User: A phenylalanine on a helix near the start of my target, a PAS domain-containing protein from Planococcaceae, sits against the helices of a 64-residue minibinder. What surrounds it?

Target: MEKIGFFIQNFMEVLMDQAAIVAPDGTILYTNPEWDLYHLNQVETAPLFTGENIFDLKTSTEVEQLSEGLTNLKQRTTDEVKIRIDAAHQLVARRCLLDSDKEGFVLFNREITAYAN

Starting binder: SAEAARAARDRMEELVDEYFAGEPASTIEQAKALIRGISDEDAERFLQHLMVLMEQVREARRRQ

Predicted starting complex, target first:
């Protein structure tokens, strides 16, 4: 039994945070309920659900930032990256074990508060 | 609070060590990395869920 995969899936279901797990190529493998709810309510963008690719997100600038950030995670030059995707949200990404020896990423879509808290 | 969330993460990392006892260090570190990445609000929720899971594991071990 893959304890880590079971652990991640169970905790994805209980989070208030918007979360998705993506394969190294950007394919969205899993989304939690809050992620789905948010993306269902987006009128001006294509929804990002399971089976779609996270690189279909937005503009070429956002795709470049995402690509660079995920490369840095793969190369272990950082443990966390933050990519602004619009005025209200940023993606926070970290490495995530998908199963035995396969690695991908967990992405959190977080509301941006004023930077001076 | 940020202090409560930090304490919750520390406690969760201790529980992760117990939950994944006998698993490779890389697996344990990946679980801890997830805990470090969740929001402060979810840290407290995640701790409560993990405590319930750990009590179930401990009970199963006692029955053996």
């Amino acid at each position: 039994m893959e304890k880590i995969g079971f652990f991640i899936q169970n905790f994805m279901e209980v989070l208030m945070d918007q979360a998705a797990i993506v394969a190294p190529d950007g394919t969205i493998l899993y989304t939690n309920p809050e992620w789905d709810l948010y993306h269902l309510n987006q009128v001006e963008t294509a929804p990002l659900f399971t089976g779609e690719n996270i690189f279909d997100l937005k503009t070429s600038t956002e795709v470049e930032q995402l690509s660079e950030g995920l490369t840095n995670l793969k190369q272990r030059t950082t443990d966390e990256v933050k990519i602004r995707i619009d005025a209200a949200h940023q993606l926070v990404a970290r490495r995530c074990l998908l199963d035995s020896d396969k690695e991908g990423f967990v992405l959190f879509n977080r509301e941006i508060t004023a930077y001076a808290n | 609070s940020a202090e409560a969330a930090r304490a919750a993460r520390d406690r969760m990392e201790e529980l992760v060590d117990e939950y994944f006892a006998g698993e490779p260090a890389s697996t344990i570190e990946q679980a801890k990395a997830l805990i470090r990445g969740i929001s402060d609000e979810d840290a407290e929720r995640f701790l409560q869920h993990l405590m319930v899971l750990m009590e179930q594991v401990r009970e199963a071990r006692r029955r053996q």

Model: That is the target's Phe7, part of a nonpolar surface with Phe11, Val14 and Leu15. The site also includes the target's charged Asp17, Arg94 and Arg110. All structures and binding effects here are computed, not measured. Each step makes substitutions in the template, the best binder so far, and is compared with it.

User: Binder Leu50, in helix 3, rests against target Phe7. What does L50Y do?

Model: Predicted binding is reduced, so the starting binder remains the template. The variant has no reliable modelled position, but tyrosine may be too large or polar for this spot.

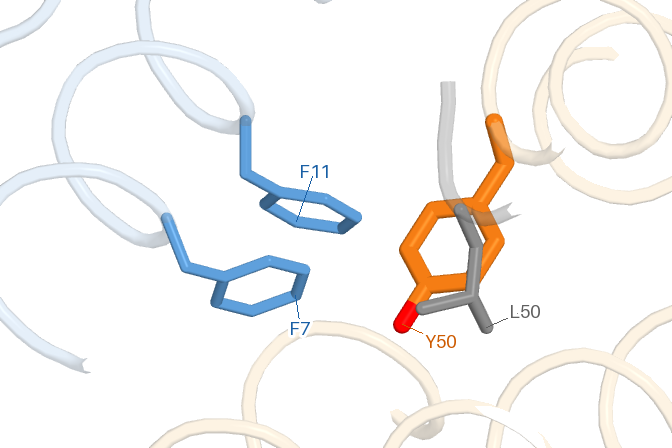
L50Y near target Phe7 and Phe11, with the old side chain gray, the new one orange and target residues blue. Here and below, any dashes link polar atoms that lie close in one sampled model; only those that persist from model to model count as bonds in the text.

User: And D42N? Binder Asp42, in helix 3, touches target Leu15 and Met16, hydrogen-bonds to the backbone of Met16 and Asp17, and lies near Asp17's negative charge.

Model: Predicted binding is greatly improved, and this becomes the template. Asn42 contacts target Met16 and Asp17 and hydrogen-bonds to the latter, so the neutral amide probably relieves repulsion. The binder also shifts: its Val16 and Tyr19 leave target Phe7, while its Ser26 reaches target Leu97 and Asp99.

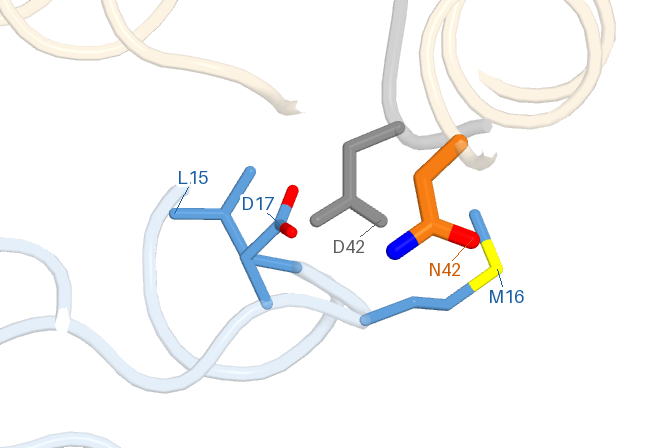
D42N beside target Leu15, Met16 and Asp17.

User: In helix 2, binder Arg36 lies against target Arg94, positive beside positive. How does R36Y fare?

Model: It reduces predicted binding. Tyr36 still touches target Arg94 without the like charge, so the contacts do not explain the loss.

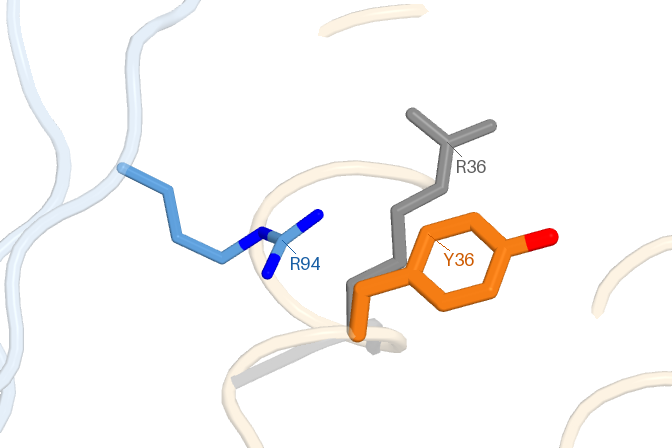
R36Y next to target Arg94.

User: What about I38W+S39D, in the loop after helix 2? Binder Ile38 touches target Leu15, while binder Ser39 hydrogen-bonds to target Asp17 and meets Arg110.

Model: Predicted binding is sharply reduced, and the binder cannot be placed with confidence. Tryptophan may crowd the interface and aspartate may repel target Asp17, but their effects cannot be separated.

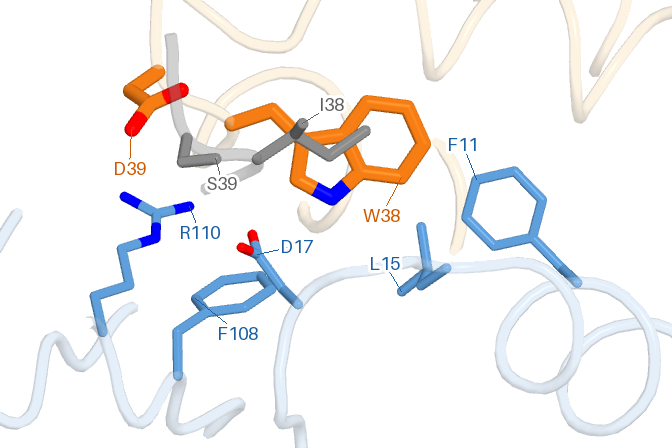
I38W+S39D among target Phe11, Leu15, Asp17, Phe108 and Arg110.

User: Binder Leu34, in helix 2, nestles against target Phe11, Met12 and Val106. What happens with L34W?

Model: There is a large reduction in predicted binding. No dependable arrangement emerges, perhaps because the indole ring is too big for this space between the target's helix and sheet.

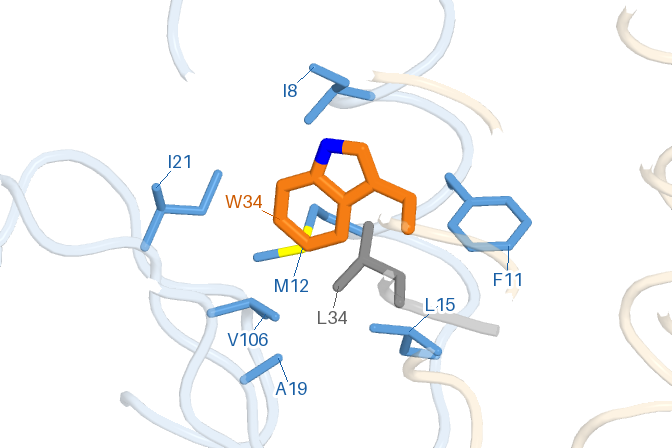
L34W amid target residues including Phe11, Met12 and Val106.

User: In helix 3, binder Phe46 contacts target Phe11, Val14 and Leu15, while binder Met54 has no consistent partner on the target. What of F46Q+M54L?

Model: The pair improves predicted binding, and both substitutions enter the template. Gln46 still touches target Phe11 and Leu15 and adds hydrogen bonds to the backbone of Val14 and Met16. Binder Leu54 and Leu53 now reach target Phe7, though binder Thr27 and Ala33 lose contacts. The gain could come from the backbone bonds, the added nonpolar cover or both.

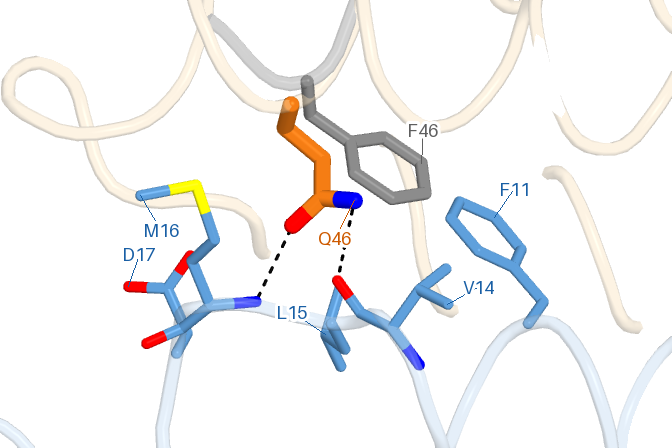
F46Q with target Phe11, Val14, Leu15, Met16 and Asp17.

User: Binder Ala33, in helix 2, touches Cys96 on a target strand. How does A33E compare?

Model: Predicted binding is reduced. Glu33 forms a salt bridge with target Arg94, but the Cys96 contact goes, and binder Val57 leaves target Phe7. The ion pair may not repay the lost packing and the cost of stripping water from a carboxylate.

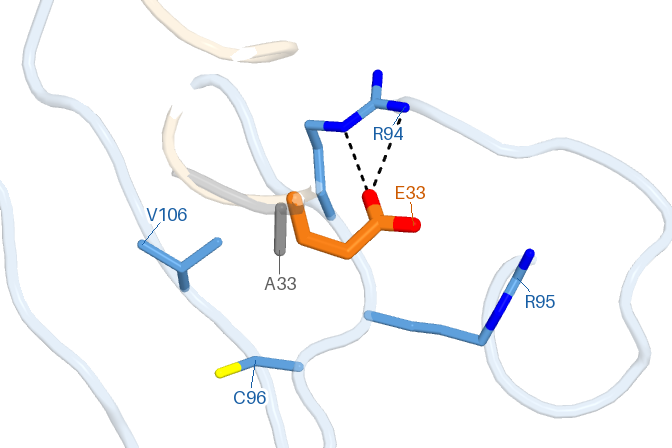
A33E facing target Arg94, Arg95, Cys96 and Val106.

User: What does R36P+Q46I give? Binder Arg36 adjoins target Arg94, and binder Gln46 has those backbone hydrogen bonds while touching target Phe11 and Leu15.

Model: This step greatly reduces predicted binding and leaves the binder's placement uncertain. Proline could disrupt helix 2, and isoleucine's side chain cannot hydrogen-bond, so either may be responsible.

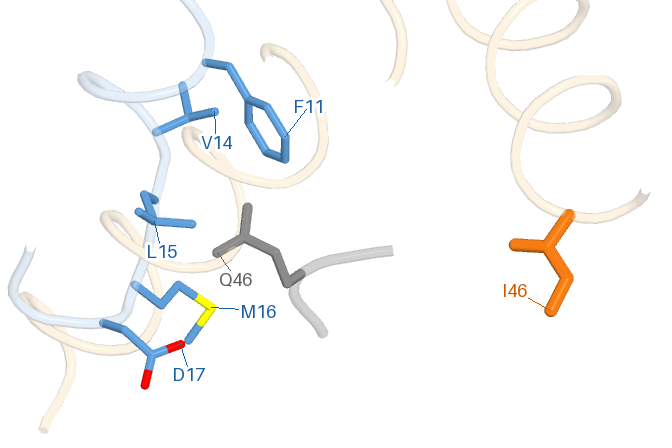
Q46I laid onto the template's pose, near target Phe11, Val14, Leu15 and Met16.

User: Binder Leu53, in helix 3, lies across target Phe7, Asn10 and Phe11. And L53I?

Model: With isoleucine, predicted binding is reduced. Ile53 touches target Val14 instead, and binder Val57 loses target Phe7. Branching closer to the backbone probably gives a shape less suited to the target helix.

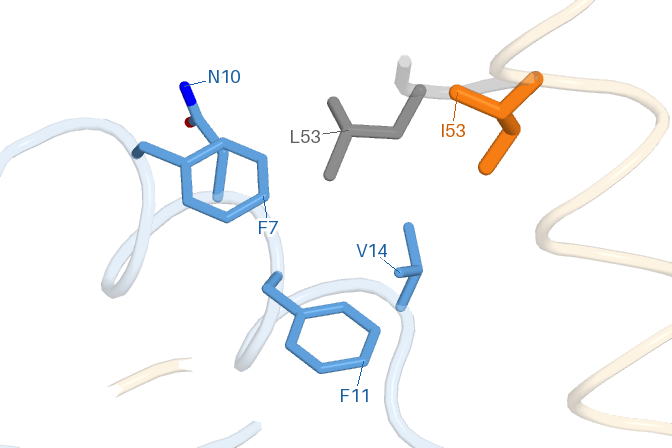
L53I alongside target Phe7, Asn10, Phe11 and Val14.

User: In helix 1, binder Phe20 meets target Phe7. What is the effect of F20Y?

Model: The result is reduced predicted binding. Tyr20 stays against target Phe7, which gains binder Ala31 as a neighbour but loses binder Val57. The hydroxyl may be a poor match for these nonpolar surroundings.

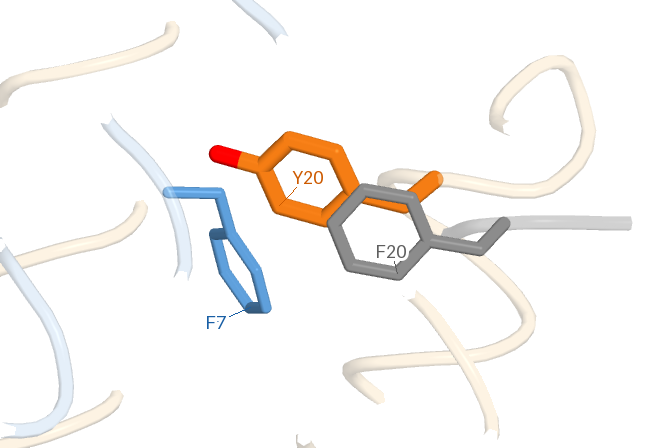
F20Y beside target Phe7.

User: Binder Ile35, in helix 2, leans on target Phe11. How about I35L?

Model: Predicted binding is reduced here. Leu35 keeps that contact and helix 1 gains others, but binder Ser26, Ala33 and Ile38 part from target Leu97, Cys96 and Leu15, respectively. The altered shape seems to unsettle helix 2 and the following loop.

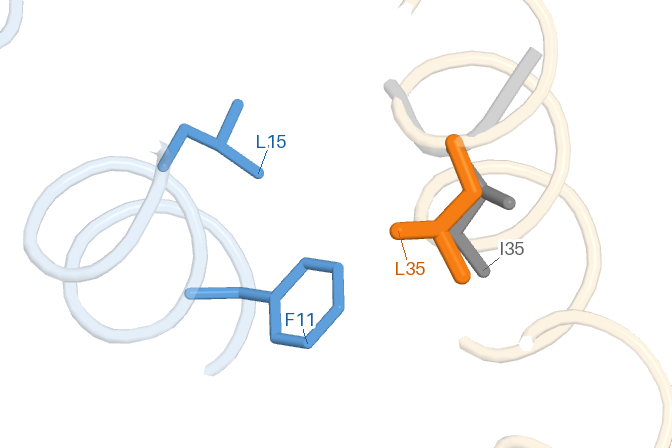
I35L near target Phe11 and Leu15.

User: The template still has Phe20 against target Phe7. What does F20L do?

Model: It greatly improves predicted binding and is carried forward. Leu20 keeps the contact, binder Thr27 joins it at target Phe7, and binder Ser26 settles against target Leu98 and Asp99. Binder Ala33 and His49 give up target Cys96 and Met16, respectively. A smaller nonpolar side chain may let the start of helix 2 sit closer than either aromatic ring allows.

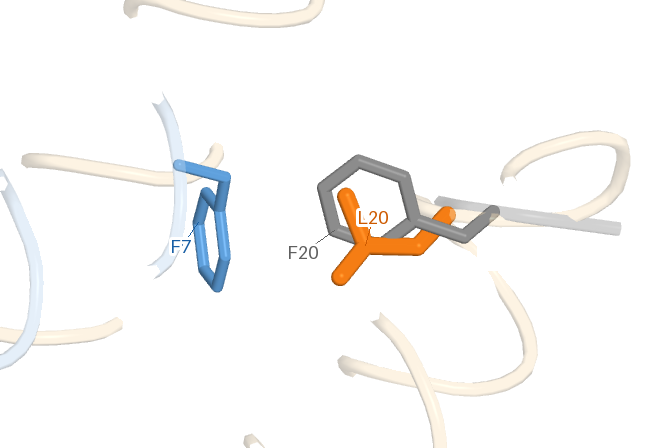
F20L beside target Phe7.

User: Binder Ile38 touches target Leu15, and binder Leu54 touches target Phe7. What follows from I38V+L54Y?

Model: Together they reduce predicted binding. Val38 only grazes target Leu15, Asp17, Phe108 and Arg110, Tyr54 makes no lasting target contact, and binder Leu34 loses target Phe108. Valine may be too short and tyrosine too bulky, though neither is assessed alone.

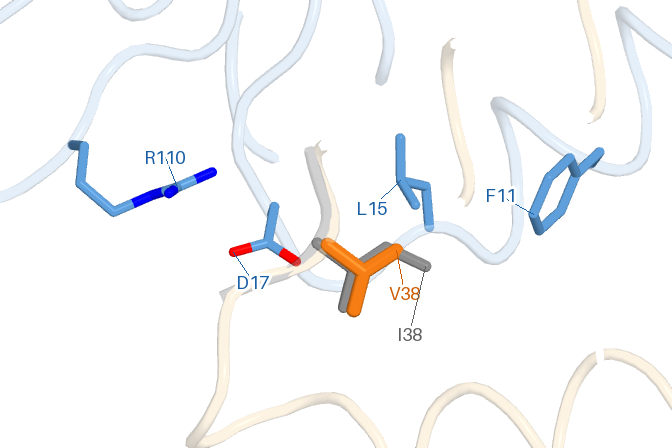
I38V with target Phe11, Leu15, Asp17 and Arg110.

User: In helix 3, binder Arg45 runs beside target Met16. And R45I?

Model: Predicted binding is essentially unchanged, so the template keeps Arg45. Ile45 also touches target Met16, suggesting that this contact relies on carbon atoms more than on charge.

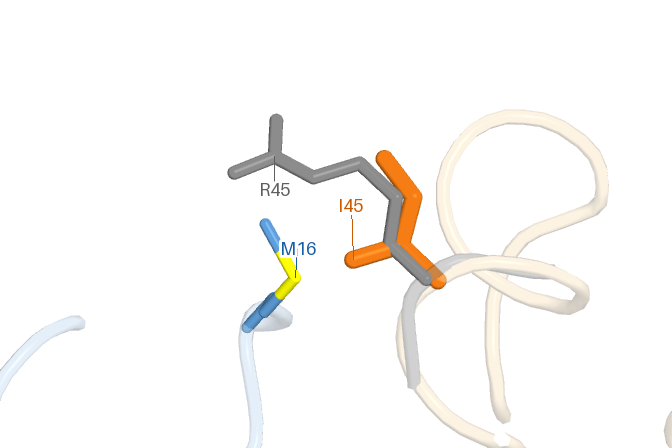
R45I next to target Met16.

User: How does N42M+L53Q fare? Binder Asn42 touches target Met16 and hydrogen-bonds to Asp17, while binder Leu53 covers target Phe7, Asn10 and Phe11.

Model: Predicted binding comes out reduced. Both new residues keep those neighbours, and Gln53 hydrogen-bonds to the backbone of target Phe7, but Met42 lacks the bond to target Asp17. Binder Gln46 and His49 also lose target Phe11 and Val14, respectively. The missing bond or a polar group among aromatic rings could account for the result.

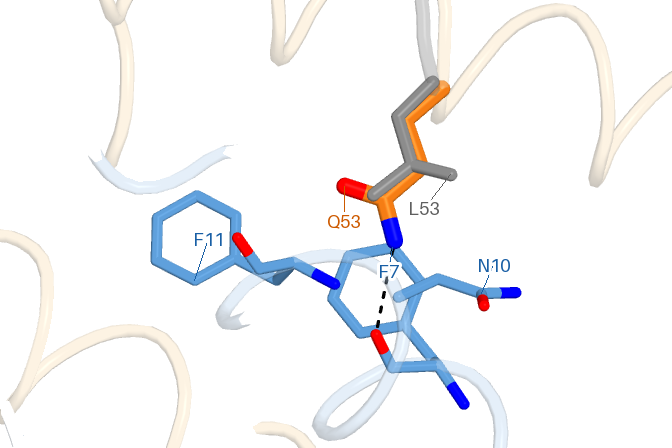
L53Q against target Phe7, Asn10 and Phe11.

User: In the current template, binder Leu34 contacts target Phe11, Met12, Val106 and Phe108. What does L34W do in this setting?

Model: Predicted binding is greatly reduced. Trp34 reaches target Ile8 and Ile21 along with Phe11, Met12 and Val106, but binder Ser26 loses target Leu97, Leu98 and its hydrogen bond to Asp99. The large ring probably levers the start of helix 2 away.

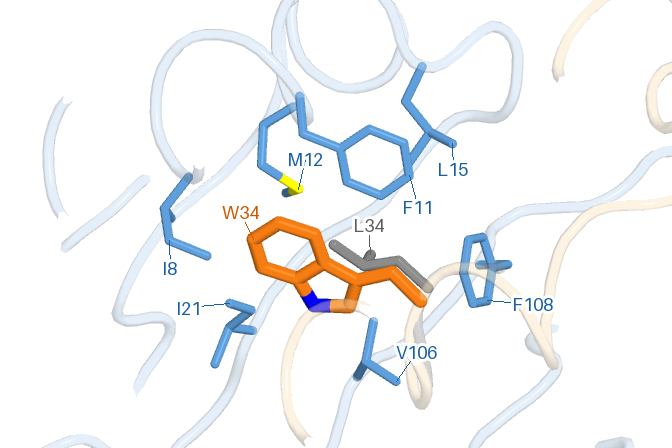
L34W among target Ile8, Phe11, Met12, Ile21, Val106 and Phe108.

User: Which design ranks highest overall?

Model: The one carrying F20L+D42N+F46Q+M54L. Its predicted binding is greatly improved over the start, and its interface is modelled with confidence.

Final binder: SAEAARAARDRMEELVDEYLAGEPASTIEQAKALIRGISDENAERQLQHLMVLLEQVREARRRQ

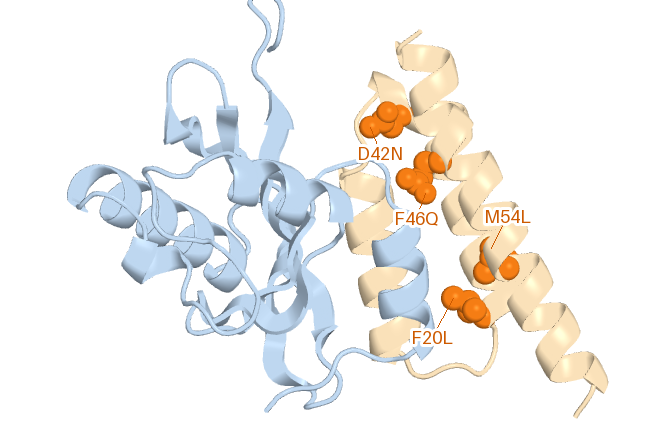
The whole final complex, with the target pale blue, the binder pale orange and side chains that differ from the start as orange spheres.

User: What does this target want from a binder?

Model: The predictions favor aliphatic side chains of closely matched shape over the nonpolar surface. Binder Leu20, Leu53 and Leu54 surround target Phe7, binder Leu34, Ile35 and Leu50 meet target Phe11, and binder Ile38 covers target Leu15. Binder Leu34 also reaches the target's sheet at Val106 and Phe108.

Around that core, they favor neutral hydrogen-bonding groups: binder Ser39 and Asn42 at target Asp17, binder Gln46 at the backbone of target Val14 and Met16, and binder Ser26 at target Asp99. Among the retained substitutions, only D42N and F20L are supported individually, while F46Q and M54L are supported as a pair. Binder position 45 accepts arginine or isoleucine.

In the binder, the predictions argue against aromatic rings at position 20, tryptophan at 34, tyrosine at 36 or 50, and negative charge at 33 or 42. Even exchanging leucine and isoleucine at 35 or 53 reduces predicted binding, so a new side chain should be judged by how the whole binder sits as well as by the contacts it adds.